Target, translation initiation factor IF-1 from Petrotoga mobilis: MAKKDVVVMQGYIIEALPNANFKVKLDNGHEILAHISGRMRKNFIKILPGDRVTVEVSVYDLNKGRIVKREKVNKD

Starting nanobody (VHH): DVQLVESGGGLVQAGGSLRLSCAASGFTFSDYEMYWGRQAPGKGREWVSDIKPKSGKTYYASSVKGRFTISRDNAKNTLYLQMNNLKPEDTALYYCVKIYKAGGTRLYAVWGQGTQVTVSS

The predicted pose of the binder on its target:
Amino acid sequence: MAKKDVVVMQGYIIEALPNANFKVKLDNGHEILAHISGRMRKNFIKILPGDRVTVEVSVYDLNKGRIVKREKVNKD
Amino acid sequence: DVQLVESGGGLVQAGGSLRLSCAASGFTFSDYEMYWGRQAPGKGREWVSDIKPKSGKTYYASSVKGRFTISRDNAKNTLYLQMNNLKPEDTALYYCVKIYKAGGTRLYAVWGQGTQVTVSS
Repeated sequence: MAKKDVVVMQGYIIEALPNANFKVKLDNGHEILAHISGRMRKNFIKILPGDRVTVEVSVYDLNKGRIVKREKVNKD
Repeated sequence: DVQLVESGGGLVQAGGSLRLSCAASGFTFSDYEMYWGRQAPGKGREWVSDIKPKSGKTYYASSVKGRFTISRDNAKNTLYLQMNNLKPEDTALYYCVKIYKAGGTRLYAVWGQGTQVTVSS
């Protein structure tokens, strides 16, 4: 059954790249290229190497994603 | 022609265990990365666990690591998810997923119909 369009995954930022792109190590071991969401950009969310992030990964190209949330590592 | 049929879901009390199965047909099962995904009520689809075809290496979402174990039996064309110490937050429709390459560099997911897991408190 093909459905819309993304699978949510978590990972860590490996490297910040130009134009608000990032290399992300996903929890399944894949490294992907991801860009920060427009909402996060508008809210001035800074993302640094080592940050834990939530990424929407496209079912049409599992090598690309969109970072939608920065997680707190020590929240609890 | 590809078919993925999940089974083994049900109602279980928190702290309990279930084993999900996914019977696969229509492709050479041993050649493909397989994973489990899930979708809780009112939420989007979430990746749960992967198993790679060649190395057999396994990966887990942080929310299930240490509690869930993915495995495969290539002779039976079957993917498994052993779920231990279940929590109400694990309540979801669980999907077996095949990953394949199409159109050059693109990777696609093929999803089964899902099996419901409900964890009561």

The target site comprised three stretches: a strand from Val6 to Gln10, a loop and strand from Asp27 to His30, and a loop from Val59 to Asn63, along with the strand residue Arg52. Numbering runs sequentially along each chain.

All structures and binding effects described here were computed, and none was measured. Each mutant was made by swapping nanobody residues in the parent sequence, the best design up to that point, and was compared with it. The starting nanobody could not be placed reliably on the target.

## Mutant 1

Lysine in place of Asp50 in CDR2, with leucine in place of Ile99 and proline in place of Leu107 in CDR3, ranked worse. Neither design had a dependable pose, so contacts could not explain why.

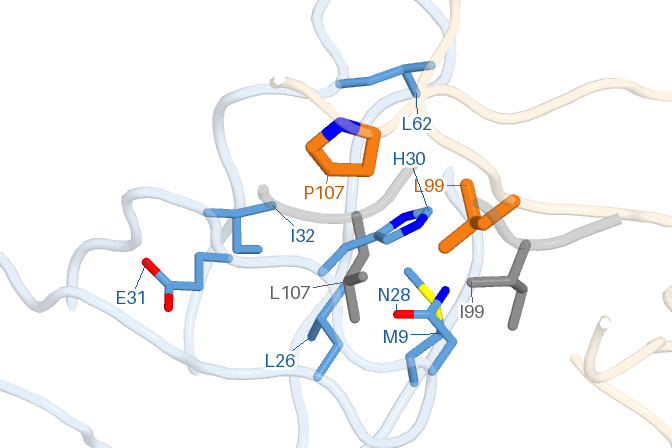
Pro107 and Leu99 (new side chains orange, old gray) are shown with target Met9, His30 and Leu62 (blue), the parent overlaid on the mutant's pose. Here and below, any dashes link polar atoms that lie close in one sampled model; the text follows the consensus of the predictions, so the two can differ.

## Mutant 2

With serine in place of Tyr59 in CDR2 and phenylalanine in place of both Leu107 and Tyr108 in CDR3, computed binding went down. The placement remained uncertain, and the swaps were dropped.

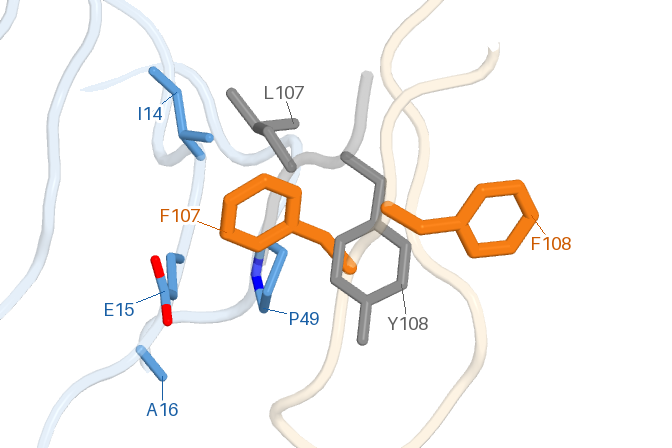
The Phe107 and Phe108 swaps appear with target Ile14, Glu15 and Pro49, the parent overlaid on the mutant's pose.

## Mutant 3

Phenylalanine in place of Leu107, valine in place of Tyr108 and asparagine in place of Ala109, all in CDR3, ranked lower. Again there was no trustworthy interface to interpret.

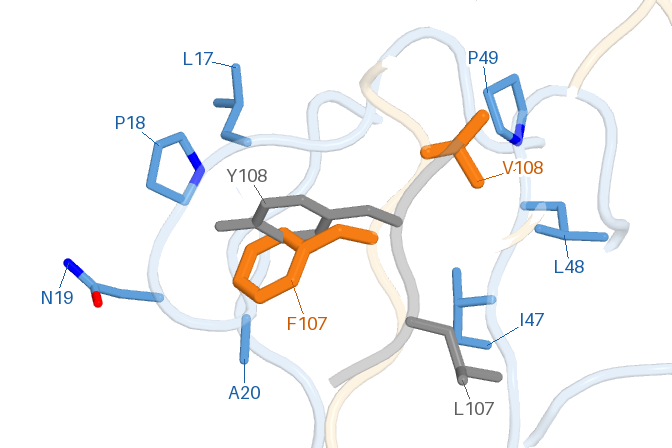
The Phe107 and Val108 swaps appear with target Leu17, Pro18 and Ile47, the parent overlaid on the mutant's pose.

## Mutant 4

Tryptophan in place of Tyr35 in CDR1 was predicted to boost binding greatly. The nanobody now took a well-defined pose, with Trp35 resting against target Met9 and Leu62. Its broad indole ring probably suited these two hydrophobic side chains, bridging a strand and a loop of the target. This mutant became the parent sequence.

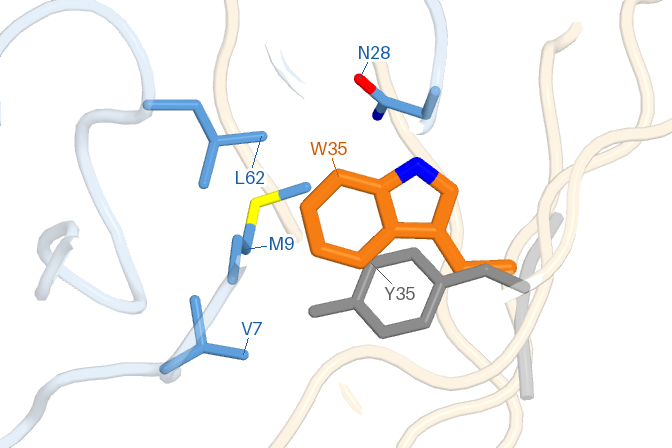
Tryptophan in place of Tyr35 is shown with target Val7, Met9, Asn28 and Leu62.

## Mutant 5

Arginine in place of Glu33 in CDR1, histidine in place of Tyr59 and valine in place of Leu107 ranked worse. Arg33 kept a hydrogen bond to target His30, and His59 added one to the backbone of target Asn28. However, binder Asp50 stopped packing against that asparagine, and binder Lys52 lost its bond to it. Val107 still held target Leu62 but lacked leucine's backbone bond to target Asn63. The losses may have outweighed the gains.

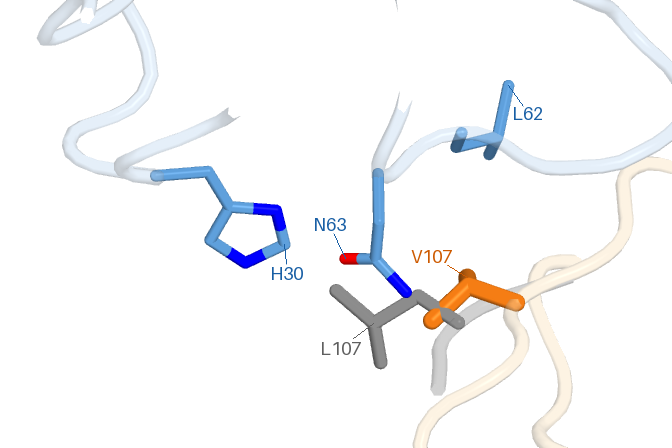
Valine in place of Leu107 is shown with target His30, Leu62 and Asn63.

## Mutant 6

Tyrosine in place of Trp35, with glycine in place of Thr105 and lysine in place of Arg106 in CDR3, ranked far lower. Tyr35 only grazed target Val7, giving up the packing against target Met9 and Leu62. Gly105 gained a backbone bond to target Asn63, while position 106 traded a salt bridge with target Asp61 for packing. Given mutant 4, the missing indole was the likeliest cause.

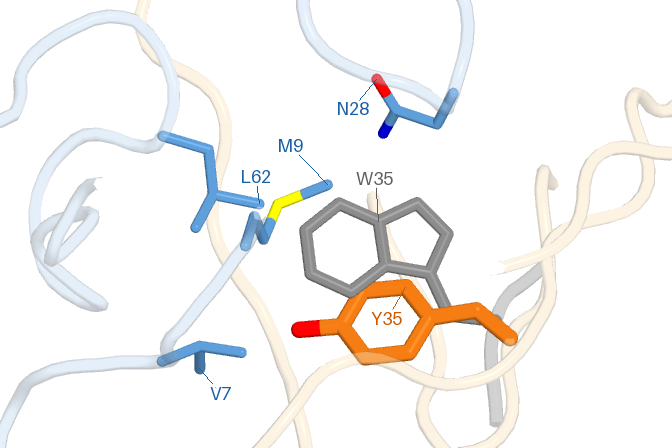
Tyrosine in place of Trp35 is shown with target Val7, Met9, Asn28 and Leu62.

## Mutant 7

Arginine in place of Glu33, tyrosine in place of Ile99 and glutamate in place of Tyr108 were predicted to diminish binding. Tyr99 kept contact with target Leu62 and added a hydrogen bond to target His30, while Arg33 took over from binder Lys52 in bonding to the backbone of target Asn28. Glu108, though, lost tyrosine's packing against target Tyr60 and Asp61, perhaps because the aspartate repelled it.

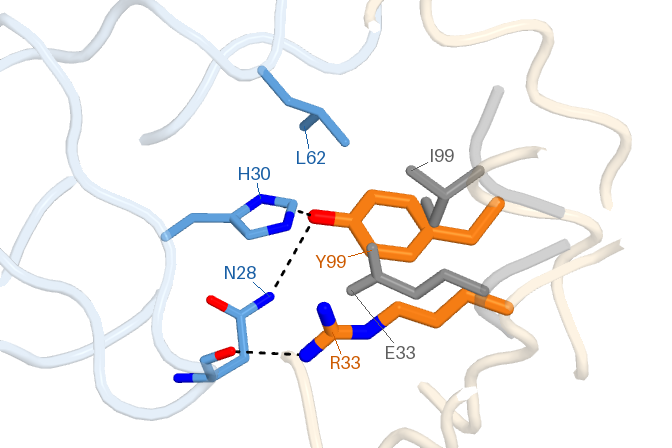
The Tyr99 and Arg33 swaps appear with target Asn28, His30 and Leu62.

## Mutant 8

Lysine in place of Arg106, on its own, left computed binding essentially unchanged. The salt bridge with target Asp61 gave way to simple packing, which suggested that the bridge contributed little and that this swap had not driven the fall in mutant 6. The parent sequence kept its arginine.

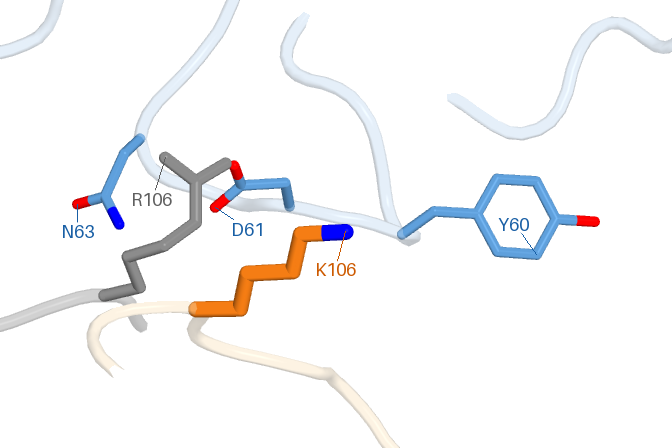
Lysine in place of Arg106 is shown with target Tyr60, Asp61 and Asn63.

## Mutant 9

With serine in place of Lys52 in CDR2, histidine in place of Tyr59 and isoleucine in place of Leu107, computed binding went down sharply. Lys52 had hydrogen-bonded to target His30 and the backbone of target Asn28, and serine was probably too short to reach either. Binder Asp50 also let go of that asparagine, although His59 gained a bond to it. Ile107 kept target Leu62 but lost the bond to target Asn63.

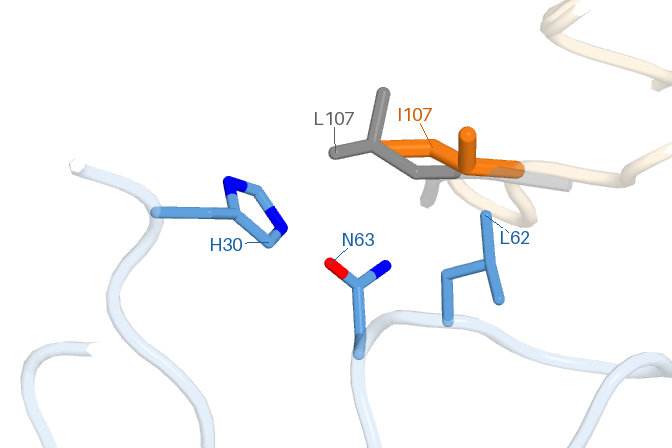
Isoleucine in place of Leu107 is shown with target His30, Leu62 and Asn63.

## Mutant 10

Glutamine in place of Glu33, phenylalanine in place of Tyr59 and aspartate in place of Leu107 ranked far worse. No reliable pose remained. Leu107 had lain against target Leu62, where a charged group would plausibly be costly to bury, but the three effects could not be separated.

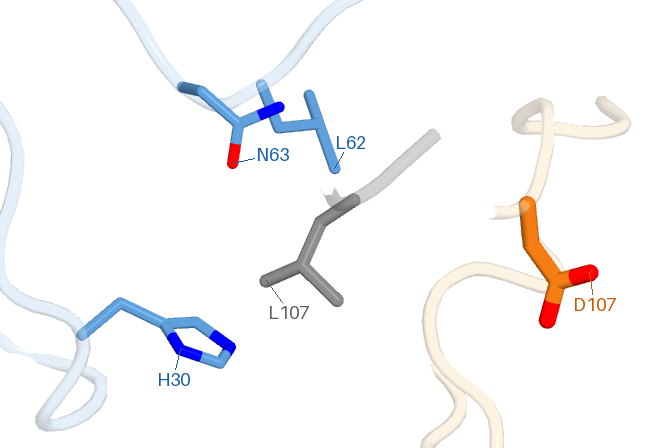
Aspartate in place of Leu107, superimposed on the parent's pose, is shown with target His30, Leu62 and Asn63.

## Mutant 11

Leucine in place of Glu33, tyrosine in place of Trp35 and glutamine in place of Lys52 were predicted to diminish binding greatly. Glu33 and Lys52 had both bonded to target His30, and Trp35 had covered target Met9 and Leu62. Disturbing both patches may have been too much, though the new pose was too uncertain to read.

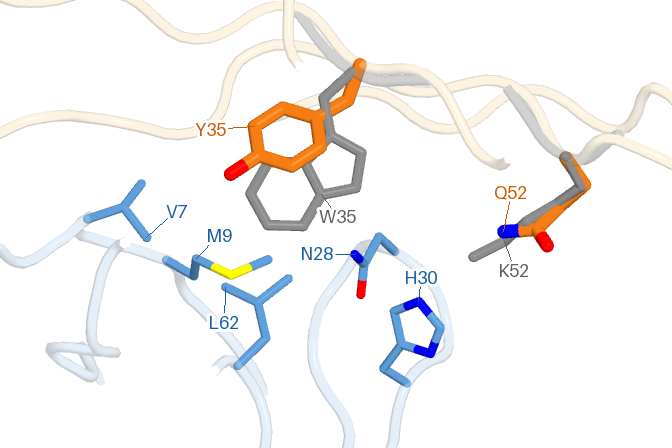
The Tyr35 and Gln52 swaps, superimposed on the parent's pose, appear with target Met9, His30 and Leu62.

## Mutant 12

Histidine in place of Glu33, threonine in place of Trp35 and asparagine in place of Tyr59 ranked far lower. The complex was again poorly defined. Two aromatic residues had become small polar ones, which presumably could not supply the earlier packing against target Met9, Leu62 and Asn28.

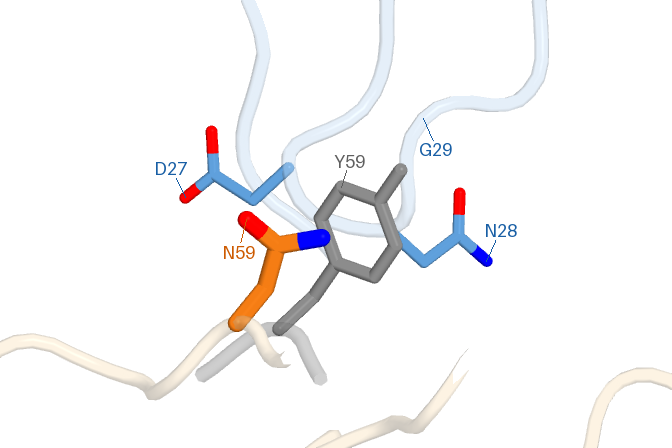
Asparagine in place of Tyr59 is shown with target Asp27, Asn28 and Gly29.

## Mutant 13

With phenylalanine in place of both Tyr59 and Tyr108, and lysine in place of Leu107, computed binding went down steeply. The nanobody had no dependable placement. The phenylalanines removed only hydroxyl groups, so suspicion fell on the charge introduced where leucine had met target Leu62, although that swap was not tested alone.

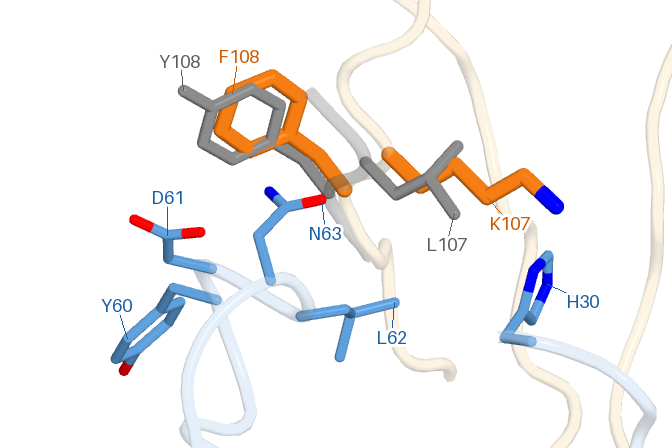
The Lys107 and Phe108 swaps, superimposed on the parent's pose, appear with target Tyr60, Asp61 and Leu62.

## Mutant 14

Arginine in place of Glu33, tyrosine in place of Trp35 and asparagine in place of Lys52 ranked far worse. As in mutant 11, no clear pose survived, possibly because the indole and the binder's hydrogen-bonding partners for target His30 were replaced together.

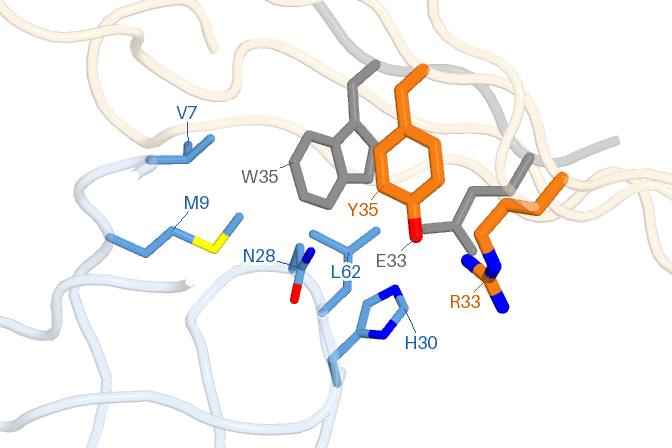
The Tyr35 and Arg33 swaps appear with target Met9, His30 and Leu62.

## Mutant 15

Asparagine in place of both Asp50 and Tyr108, with lysine in place of Arg106, ranked better. Asp50 had bonded to target Asn28, and Asn50 now bonded to that residue's backbone, perhaps helped by an amide's ability to donate hydrogen bonds. Binder Tyr59 gained packing against target Gly29, and the backbone of binder Leu107 bonded to target Asp61.

These gains apparently offset looser contact between position 108 and target Tyr60 and Asp61, and the lost bond from binder Lys52 to target Asn28. Since Lys106 alone had been neutral, one or both asparagines probably mattered. All three swaps entered the parent sequence.

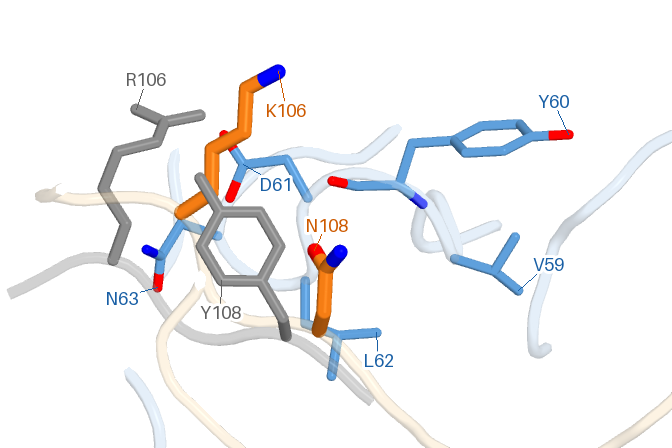
The Asn108 and Lys106 swaps appear with the target loop from Val59 to Asn63.

## Mutant 16

With glutamine in place of Lys52, glycine in place of Ala102 in CDR3 and leucine in place of Asn108, computed binding went up. The contacts did not explain this. Gln52 merely brushed target His30, to which lysine had bonded, position 102 had no lasting contact before or after, and Leu108 only skimmed target Tyr60 and Leu62. All three swaps were carried forward.

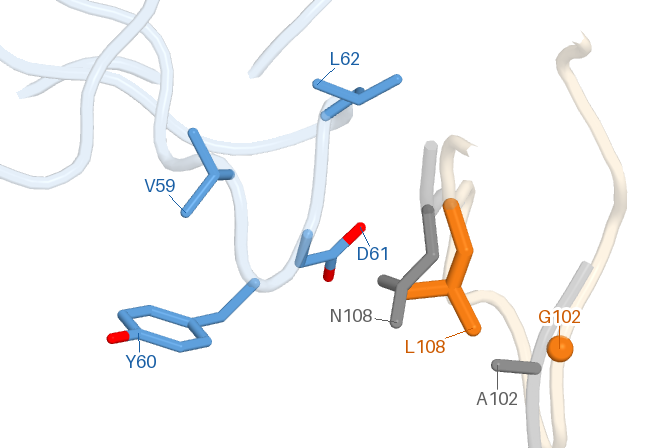
The Leu108 and Gly102 swaps appear with target Val59, Tyr60, Asp61 and Leu62.

## Mutant 17

Serine in place of Leu107 was predicted to diminish binding severely. Leucine had packed against target Leu62 and made backbone hydrogen bonds with target Asp61 and Leu62, whereas serine made only glancing contacts. Farther away, binder Glu46 and Ser62 lost hold of target Val8 and Gln10, respectively. Serine has the same backbone groups, so leucine's side chain probably held them in position to bond.

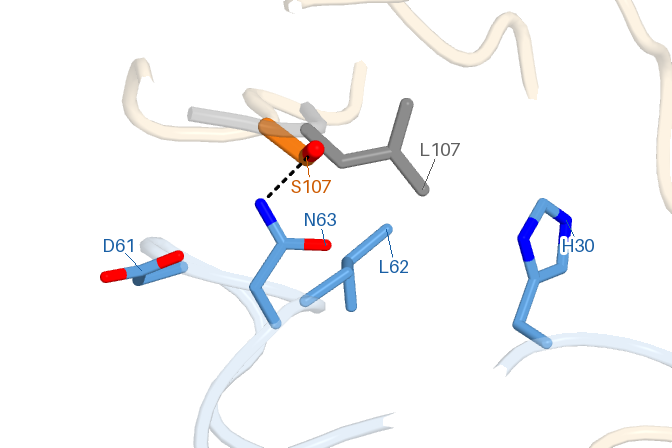
Serine in place of Leu107 is shown with target His30, Asp61, Leu62 and Asn63.

## Mutant 18

Tyrosine in place of Trp35, phenylalanine in place of Leu108 and glycine in place of Ala109 ranked far lower. Phe108 gained packing against target Val7, Val59 and Leu62, plus a backbone bond with target Val59. Yet Tyr35 left target Met9 and Leu62 for a hydrogen bond to target Asn28, and binder Leu107 lost its bond to target Asp61. The new contacts seemingly could not make up for the indole.

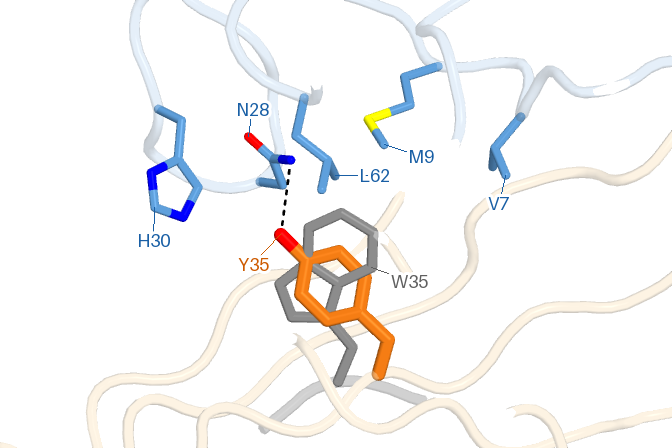
Tyrosine in place of Trp35 is shown with target Met9, Asn28 and Leu62.

## Mutant 19

Serine in place of Asn50, threonine in place of Tyr59 and histidine in place of Lys106 ranked far worse. Ser50 lost the hydrogen bond and close packing with target Asn28, while Thr59 kept that neighbour but no longer reached target Gly29. His106 added a bond to target Asp61, apparently too little to compensate for the smaller CDR2 side chains.

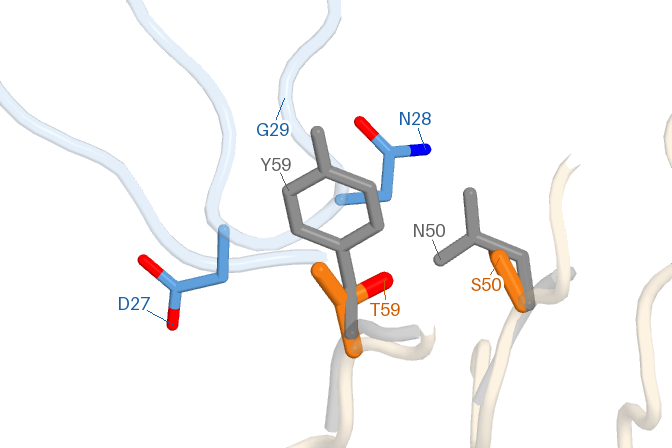
The Thr59 and Ser50 swaps appear with target Asp27, Asn28 and Gly29.

## The resulting design

Mutant 16 was the best overall, ranking far higher than the start, with a confidently predicted interface. It carried Trp35, Asn50, Gln52, Gly102, Lys106 and Leu108.

Its sequence: DVQLVESGGGLVQAGGSLRLSCAASGFTFSDYEMWWGRQAPGKGREWVSNIQPKSGKTYYASSVKGRFTISRDNAKNTLYLQMNNLKPEDTALYYCVKIYKGGGTKLLAVWGQGTQVTVSS

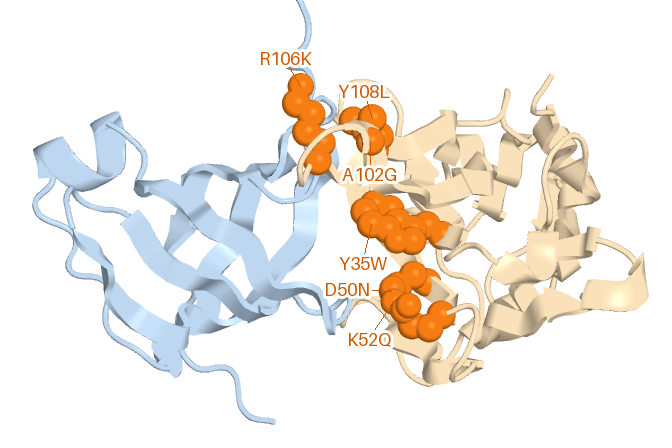
The whole final complex is shown with the target pale blue, the nanobody pale orange and the side chains that differ from the start as orange spheres.

The predictions favored, above all, hydrophobic cover for target Met9 and Leu62. Single swaps supported tryptophan at binder position 35, spanning both, and leucine at 107, packing against the latter while its backbone bonded to the target loop. In the framework, binder Arg45 and Trp47 made backbone bonds with target Val8, and binder Trp111 lay against target Val7, though these positions were never varied.

Evidence elsewhere came mostly from combined swaps. It favored binder Asn50 and aromatic Tyr59 against target Asn28 and Gly29, with binder Glu33 bonding to target His30. Binder position 106 accepted arginine or lysine, and 108 did not need a ring. The changes to avoid, by these predictions, were a smaller residue at 35, a polar or charged one at 107, and shortened side chains at 50 and 59, even when they came with extra contacts elsewhere.